# A minibinder against UPF0235 protein SAMN02745220_01382

The starting design is an 84-residue, three-helix minibinder that meets mainly the loops of its target, UPF0235 protein SAMN02745220_01382 from Desulfocapsaceae. Every structure and binding outcome described here is computed rather than measured.

Target sequence: MSYLAINRDGSLLIRVYVQPKASRNSIIGIHDDALKIAVTSPPVDGKANQAVAGYLAKVLGVAKRDINLSSGQTSRRKVFQVSGKTMEEVHGLIESILAD

Starting binder: SEEEEEEFERLYEEVKEYVTAHWYEDLFFPDKELERREDRILQAIYDAAKNKDLEALKKAFEDYKEYAKLREESDKKKREALNQ

Modelled complex:
């Protein structure tokens, strides 16, 4: 699972590559071992970060507070920490989206 | 000062509008050096905004405008090469 990892403290991490200027937020593929997510929000004022976190929370069925930026505040390459789901659950949900 | 704070806020709104309009997809035309350059400039904008540093914001904005033009030219040339 190239875009998922377990942090040193046992928490689940998702590596994300953000594609800007999309018509809607969506998972669109894999890029350099990261989950490629298209976003409608700009990379300023934390807007892209908030958009990705909100989208991931929706897709994974967790609260927004369960998705937290771990790194990549100003980068297209970001890492988010996920609470409330196991690696297997997250992988299954995301792979279902990627297969469709 | 109040005047400097107002100038900062106006400039920051302009920076946000410009960056939003010119943030590009780079999957089709990968360029790691341009990606790293964008990362550094966006970090400079973030730091300038956090510190309310007007001069740093002015410099980072000029850097971003230059970056955006270079990327547009690079993407255009690559696209034209594919259409030969």
């Amino acid at each position: 699972m190239s875009y998922l990892a377990i942090n040193r403290d046992g928490s689940l991490l998702i590596r994300v590559y953000v594609q800007p200027k999309a018509s809607r937020n969506s998972i669109i593929g894999i890029h350099d071992d990261a989950l490629k997510i298209a976003v409608t929000s700009p990379p300023v004022d934390g807007k892209a970060n908030q958009a990705v976190a909100g989208y991931l929370a929706k897709v994974l069925g967790v609260a927004k507070r369960d998705i937290n930026l771990s790194s990549g505040q100003t980068s297209r390459r970001k890492v988010f920490q996920v609470s409330g789901k196991t690696m297997e659950e997250v992988h299954g949900l995301i792979e279902s989206i990627l297969a469709d | 000062s109040e005047e400097e704070e107002e100038e900062f806020e106006r400039l920051y709104e302009e920076v946000k509008e410009y960056v939003t309009a010119h943030w590009y997809e780079d999957l089709f035309f990968p360029d790691k050096e341009l990606e790293r350059r964008e990362d550094r400039i966006l970090q400079a904008i973030y730091d300038a905004a956090k510190n309310k540093d007007l001069e740093a914001l002015k410099k980072a904005f000029e850097d971003y405008k230059e970056y955006a033009k270079l990327r547009e030219e690079s993407d255009k040339k690559k696209r034209e090469a594919l259409n030969q």

Binder helix 1 lies along the target's P42, V44 and D45. In the following loop, the binder's W23 nestles among target V18, P20, P42, P43 and R76. Helix 2 runs past target Q73 to R77, pairing its E35 and E38 with the arginines there. Each variant is compared with the parent, the best design so far. Residues belong to the binder unless marked as the target's.

## The loop and its flanking helices

Does E25Q/D26Q/L27M sacrifice binding strength? No, predicted strength is preserved, and the parent stays. Loop position 25 gives up its hydrogen bond to target Q19 and salt bridge to target K36, while Q26 settles against target P20 and hydrogen-bonds to target K21 and R76. M27 makes no lasting contact. The gains and losses may simply cancel.

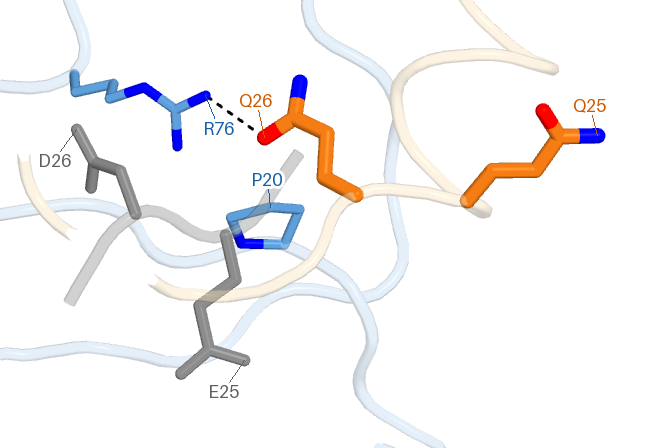
D26Q and E25Q near target P20 and R76, with old side chains gray, new ones orange and target residues blue. Here and below, any dashes link polar atoms that lie close in one sampled model; the text goes by what most predictions agree on, which may be fewer bonds.

Does A21S/E25T/L27P/E35W help or hurt? It hurts the prediction badly, and no reliable placement emerges. In the parent, A21 hydrogen-bonds through the backbone to target K21, L27 grazes target K36, and E25 and E35 pair with target K36 and R77. Removing those acids or stiffening the loop with proline could be responsible.

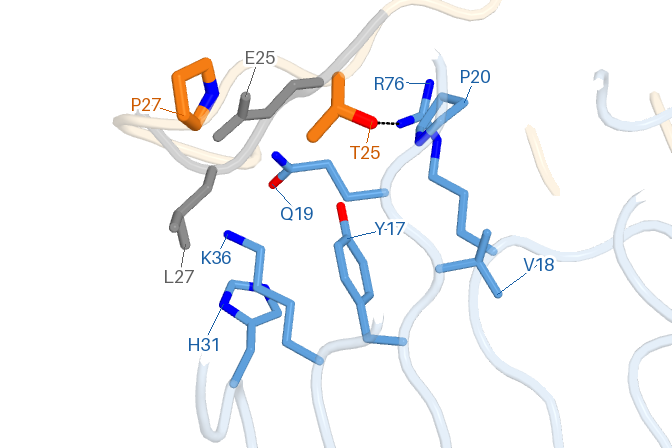
E25T and L27P near target Q19, P20 and K36.

Can you tell me if K16P/W23Y/Y46F compromises binding? Yes, predicted binding is severely compromised, with no dependable model of the complex. Proline removes K16's salt bridge to target D45 and may disrupt helix 1. Tyrosine offers the target's prolines less surface than W23, and F46 drops a hydroxyl near target Q73 and T74. The effects cannot be separated.

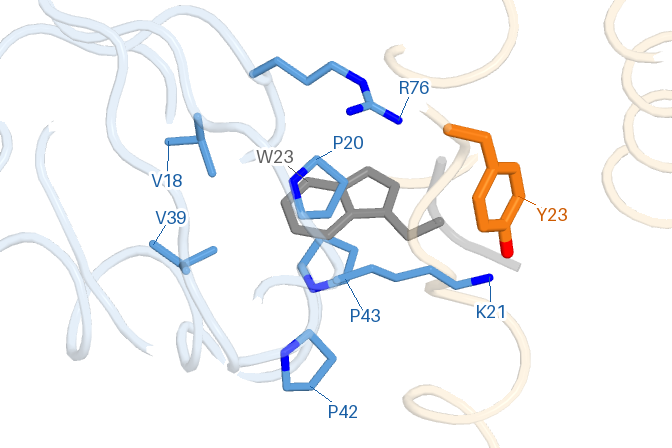
W23Y, laid onto the parent's pose, among target V18, P20, P42 and P43.

Would the T20I/E25D variant be preferred over the parent? No, the parent is predicted to bind better. I20 rests on target P42 as threonine does. The shorter D25 still touches target Q19 but loses that hydrogen bond and the salt bridge to target K36, perhaps keeping the cost of a charge without its reward. Y12's hydrogen bond to target D45 also goes.

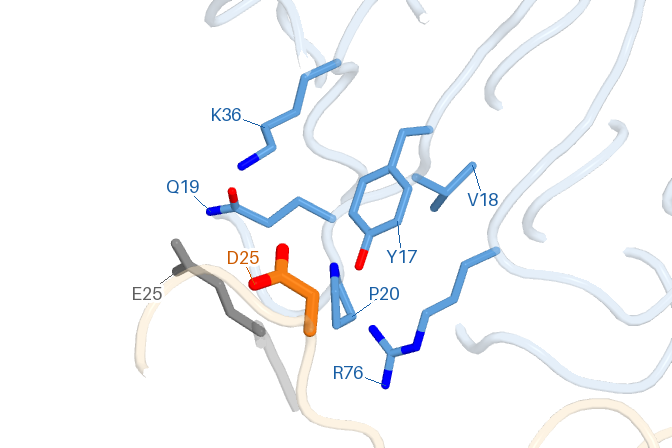
E25D beside target Q19 and K36.

## Helix 2 and the charged edges

Does K32R sacrifice binding strength? No, predicted strength improves, and this variant becomes the parent. The helix 2 residue loses its salt bridge to target D32 and stays near the like-charged target R77, while T20 gains a backbone hydrogen bond to target K21. The edit is isolated, but its own contacts do not explain the gain.

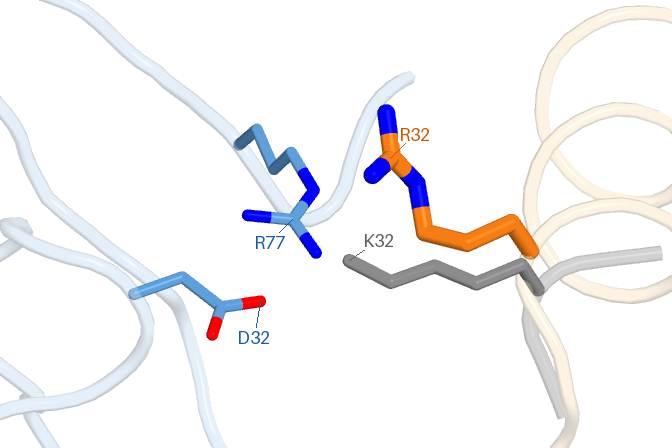
K32R near target D32 and R77.

Does Y24D/D39A/A49K help or hurt? It helps predicted binding, and all three edits are carried forward. D24 keeps the loop's backbone hydrogen bond to target R76 and adds a salt bridge to target K21. On helix 2, K49 reaches target D45, which alanine cannot. A39 trades a hydrogen bond to target S75 for a backbone one to target T74, and L42 and Q43 close against that threonine. Better charge matching and a closer fit both plausibly contribute.

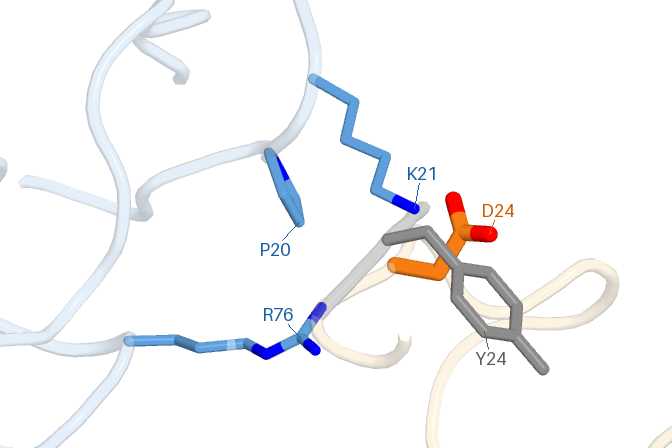
Y24D beside target P20, K21 and R76.

## The loop and the supporting helices

Can you tell me if H22N/E25A/I41A compromises binding? Yes, the prediction falls sharply. The binder shifts: N22 and A25 make backbone hydrogen bonds to target R76, but helix 1 loses K16's salt bridge to target D45, T20's contact with target P42 and A21's hydrogen bond to target K21. I41 has no regular target contact, so any effect of trimming it is probably indirect.

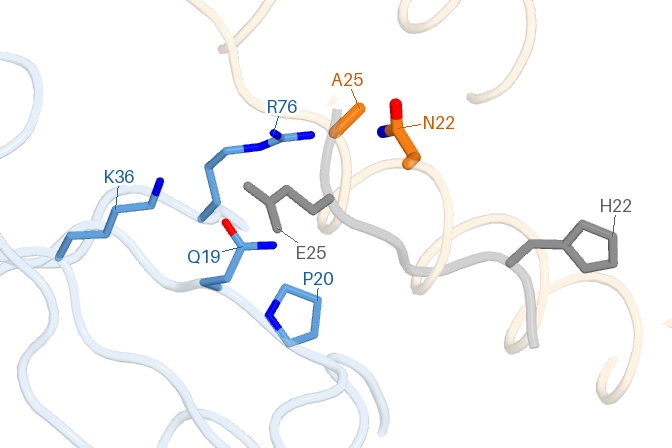
E25A and H22N near target Q19, P20 and R76.

Would the E6A/I41A variant be preferred over the parent? No, the parent is expected to bind far better. Neither position contacts the target, yet helix 1 again loses contacts with target D45 and P42, and also P43. With I41A common to both setbacks, this isoleucine may brace the binder's helices, though it is never tested alone.

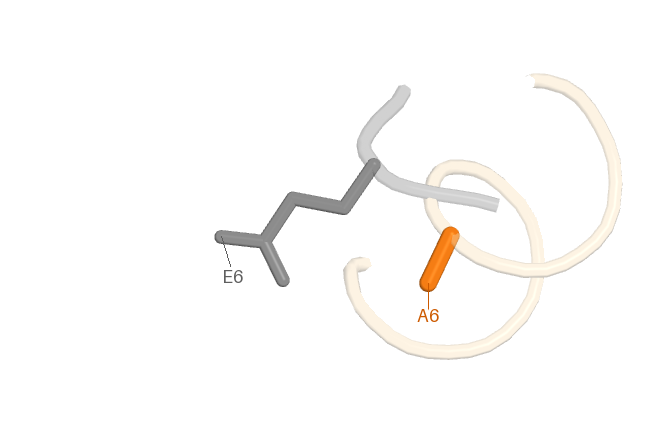
E6A, with no target residue close enough to draw.

Does E25A/D26P/F29P/P30M sacrifice binding strength? No, modelled strength improves, giving a new parent. A25 gives up a hydrogen bond to target Q19 but fits against target Q19 and P20. M30 lies along target R76, P26 only brushes that arginine, and P29 abandons phenylalanine's contact with target H31. The new prolines may hold the loop in a favorable shape. E25A also appears in the much weaker H22N/E25A/I41A variant, so its companions matter.

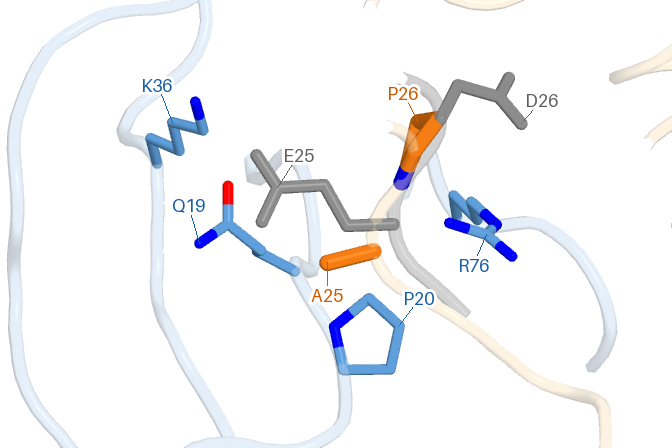
E25A and D26P near target Q19, P20 and R76.

Does D24S/K49A help or hurt? It hurts predicted binding. S24 retains the backbone hydrogen bond to target R76 but cannot form a salt bridge with target K21, and A49 no longer reaches target D45. This suggests that at least one of those charge pairs is valuable.

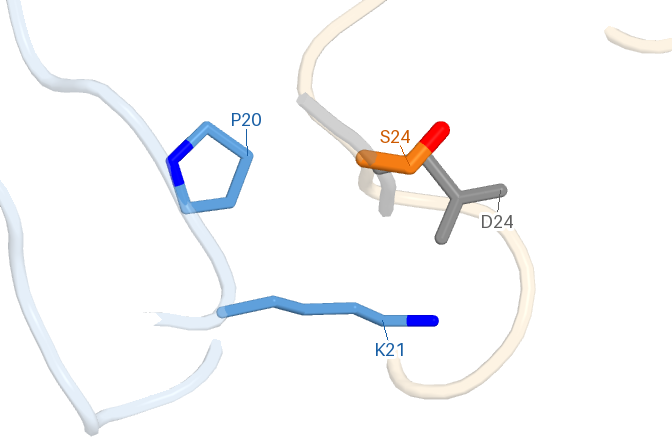
D24S beside target P20 and K21.

Can you tell me if R79A compromises binding? No, predicted binding is intact, and the parent is kept. This helix 3 position stays clear of the target with either side chain. Q43 regains a hydrogen bond to target T74, with no evident benefit.

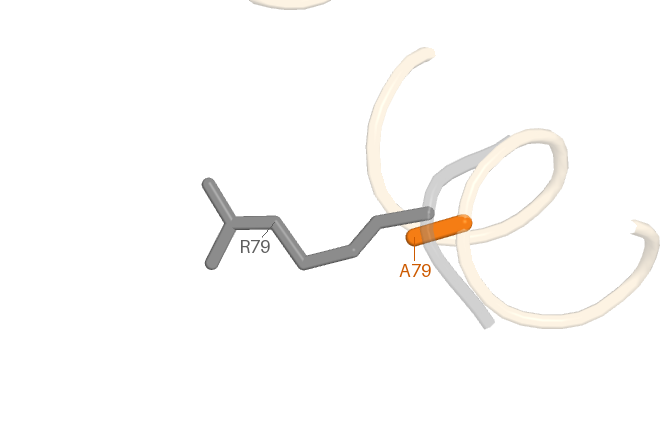
R79A, with no target residue near enough to show.

## The tryptophan site and the helix faces

Would the W23M/E38K variant be preferred over the parent? No, the parent is predicted to bind far better, and the variant cannot be placed with confidence. The parent's W23 spans target V18, P20, V39, P42, P43 and A48, a nonpolar patch that slender methionine probably cannot fill. K38 also turns a salt bridge with target R76 into potential repulsion.

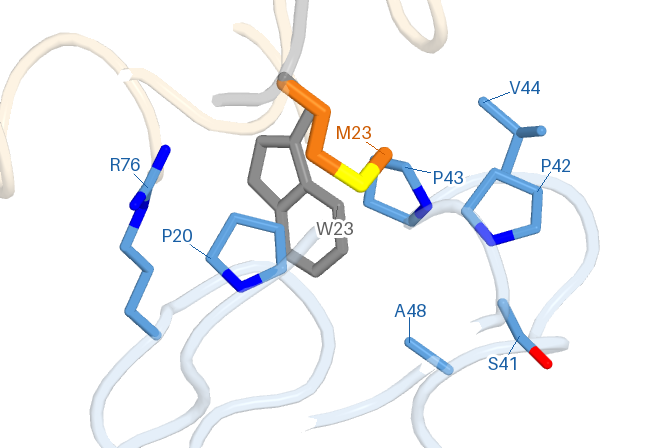
W23M, laid onto the parent's pose, near target P20, P42, P43 and A48.

Does L42I/Q43A/K49E/R71T sacrifice binding strength? Yes, much predicted strength is sacrificed. I42 still meets target P43 and T74, A43 still meets target T74, and T71 removes a positive charge near target R76. However, E49 forfeits the salt bridge to target D45, and Y12 loses hold of that residue too. The charge reversal is a likely, though unisolated, cause.

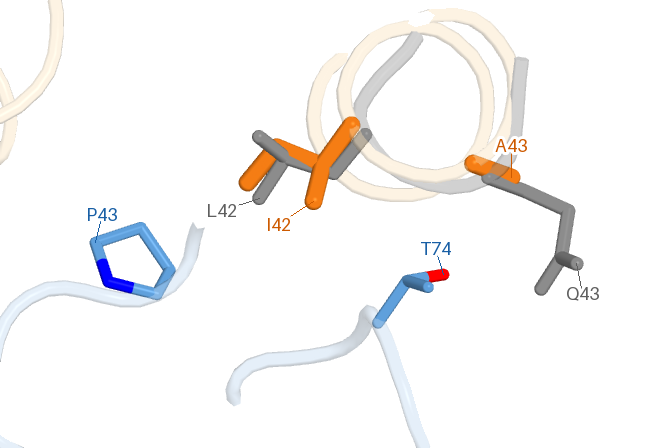
L42I and Q43A against target P43 and T74.

Does R36E/D75Q help or hurt? It helps in the prediction, and both edits join the parent. Neither position, on helices 2 and 3 respectively, has a lasting target contact before or after, so contacts offer no explanation. A slightly more negative binder might suit the target's nearby arginines.

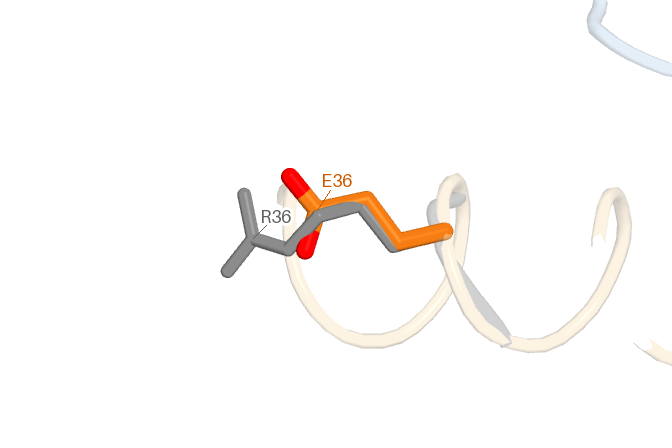
R36E, with no target residue close enough to draw.

Can you tell me if K16R compromises binding? No, computed binding is about the same, so lysine stays. Arginine likewise leans on target V44 and forms a salt bridge with target D45. Either long, positive side chain appears to serve this helix 1 position.

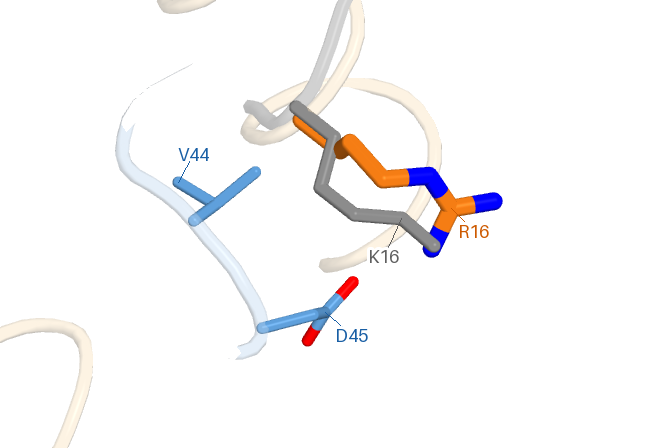
K16R beside target V44 and D45.

## Contacts around the target's prolines and arginines

Would the A25E/L42F variant be preferred over the parent? No, the parent is predicted to bind much better. E25 adds a hydrogen bond to target Y17 and a salt bridge to target R76, and the bulkier F42 extends to target V44. Meanwhile V19 loses target V44, M30 loses target R76, and K49 loses its salt bridge to target D45. The larger side chains seem to displace more useful contacts.

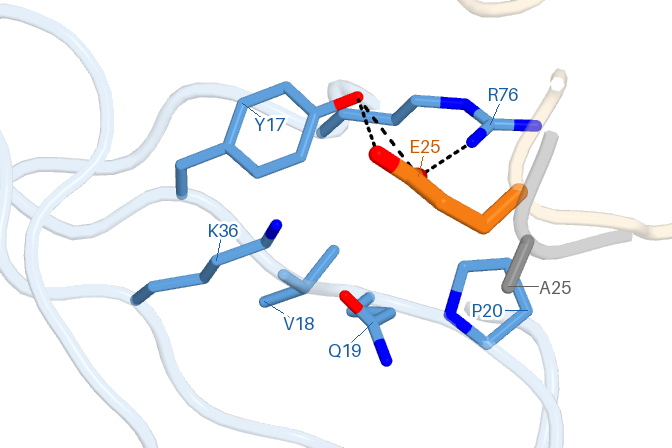
A25E near target Y17, Q19, P20 and R76.

Does K16A/A21G/H22F/D24E sacrifice binding strength? Yes, predicted strength drops. A16 loses the salt bridge to target D45, G21 loses the backbone hydrogen bond to target K21, and F22 finds no partner. E24 keeps its charge and the backbone bond to target R76 but no longer pairs with target K21, suggesting that side-chain length matters here.

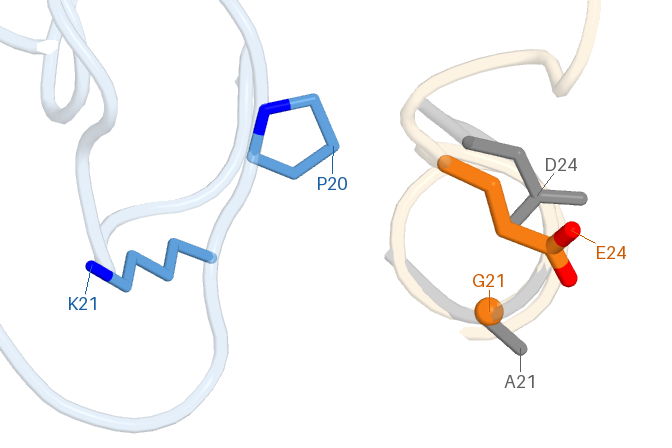
D24E and A21G near target P20 and K21.

Does Y12L/W23I/A39Q help or hurt? It hurts predicted binding greatly. L12 lacks tyrosine's hydroxyl and loses target D45. I23 touches target P20, K21 and P43 but leaves target V18, V39, P42 and A48, while Q39 keeps alanine's contacts. The reduced coverage at position 23 and the lost hydrogen bond are the likelier causes.

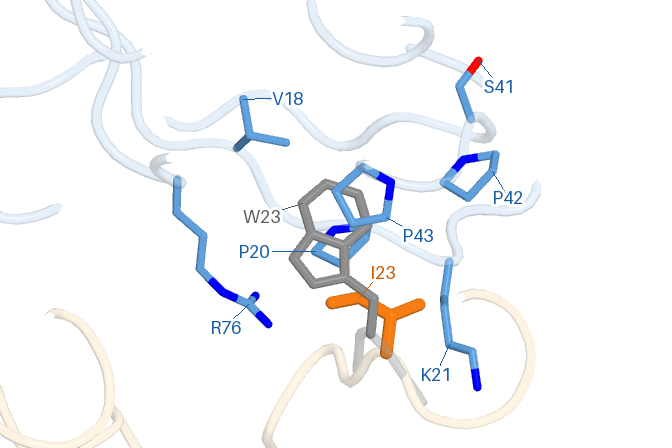
W23I near target V18, P20, K21, P42 and P43.

Can you tell me if E35Y/E38D compromises binding? Yes, predicted binding suffers heavily, and the parent stays. Y35 lies against target Y17 and R77 but cannot supply glutamate's salt bridge. The shorter D38 still pairs with target R76 but no longer lies along it, and R32 loses contact with target R77. Long acids appear better suited to these arginines.

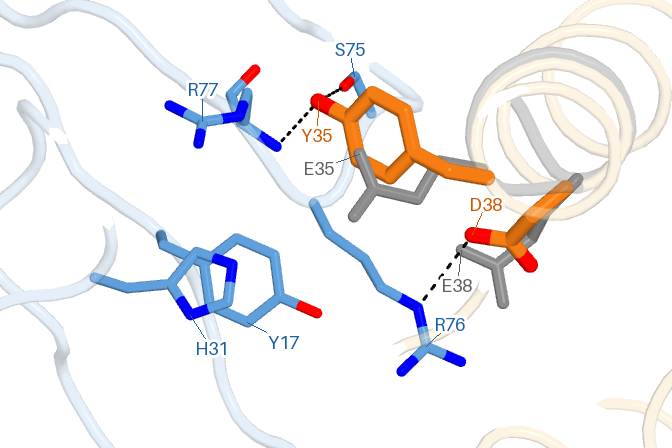
E35Y and E38D near target Y17, R76 and R77.

## What the target wants from a binder

The best design carries Y24D/E25A/D26P/F29P/P30M/K32R/R36E/D39A/A49K/D75Q. It is predicted to bind far better than the start, with a confidently modelled interface.

Final binder: SEEEEEEFERLYEEVKEYVTAHWDAPLFPMDRELEEREARILQAIYDAKKNKDLEALKKAFEDYKEYAKLREESQKKKREALNQ

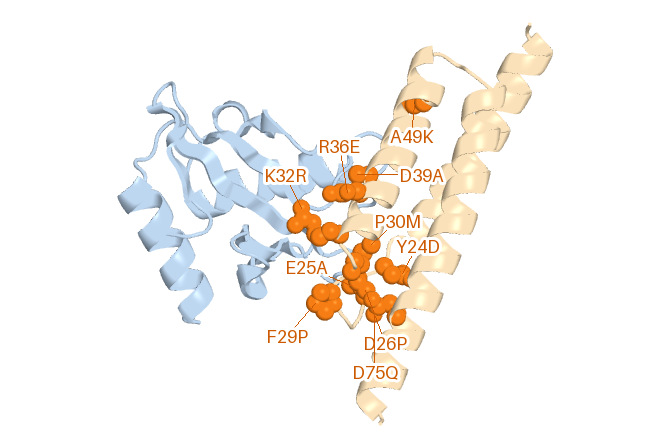
The final complex, target pale blue and binder pale orange, with side chains that differ from the start as orange spheres.

The predictions favor a broad aromatic side chain, W23, on the nonpolar patch around target P20, P42 and P43. Every variant replacing it fares far worse, although each carries other edits. V19, T20 and L42 extend that contact along target P42 to V44.

Around this center, the predictions favor matched charges of suitable length: D24 for target K21, E35 for target R77 and E38 for target R76. Target D45 is best met by Y12's hydroxyl, lysine or arginine at 16, and K49. The preferred loop combines a small A25 and prolines at 26 and 29 with M30 against target R76. On helix 2, A39 suffices beside target T74 and S75, and arginine outperforms lysine at 32.

The predictions argue against shrinking W23, removing or reversing the paired charges, putting proline within helix 1, and adding bulk at 25 and 42 together. They also caution against trimming I41, which may support the interface without touching the target.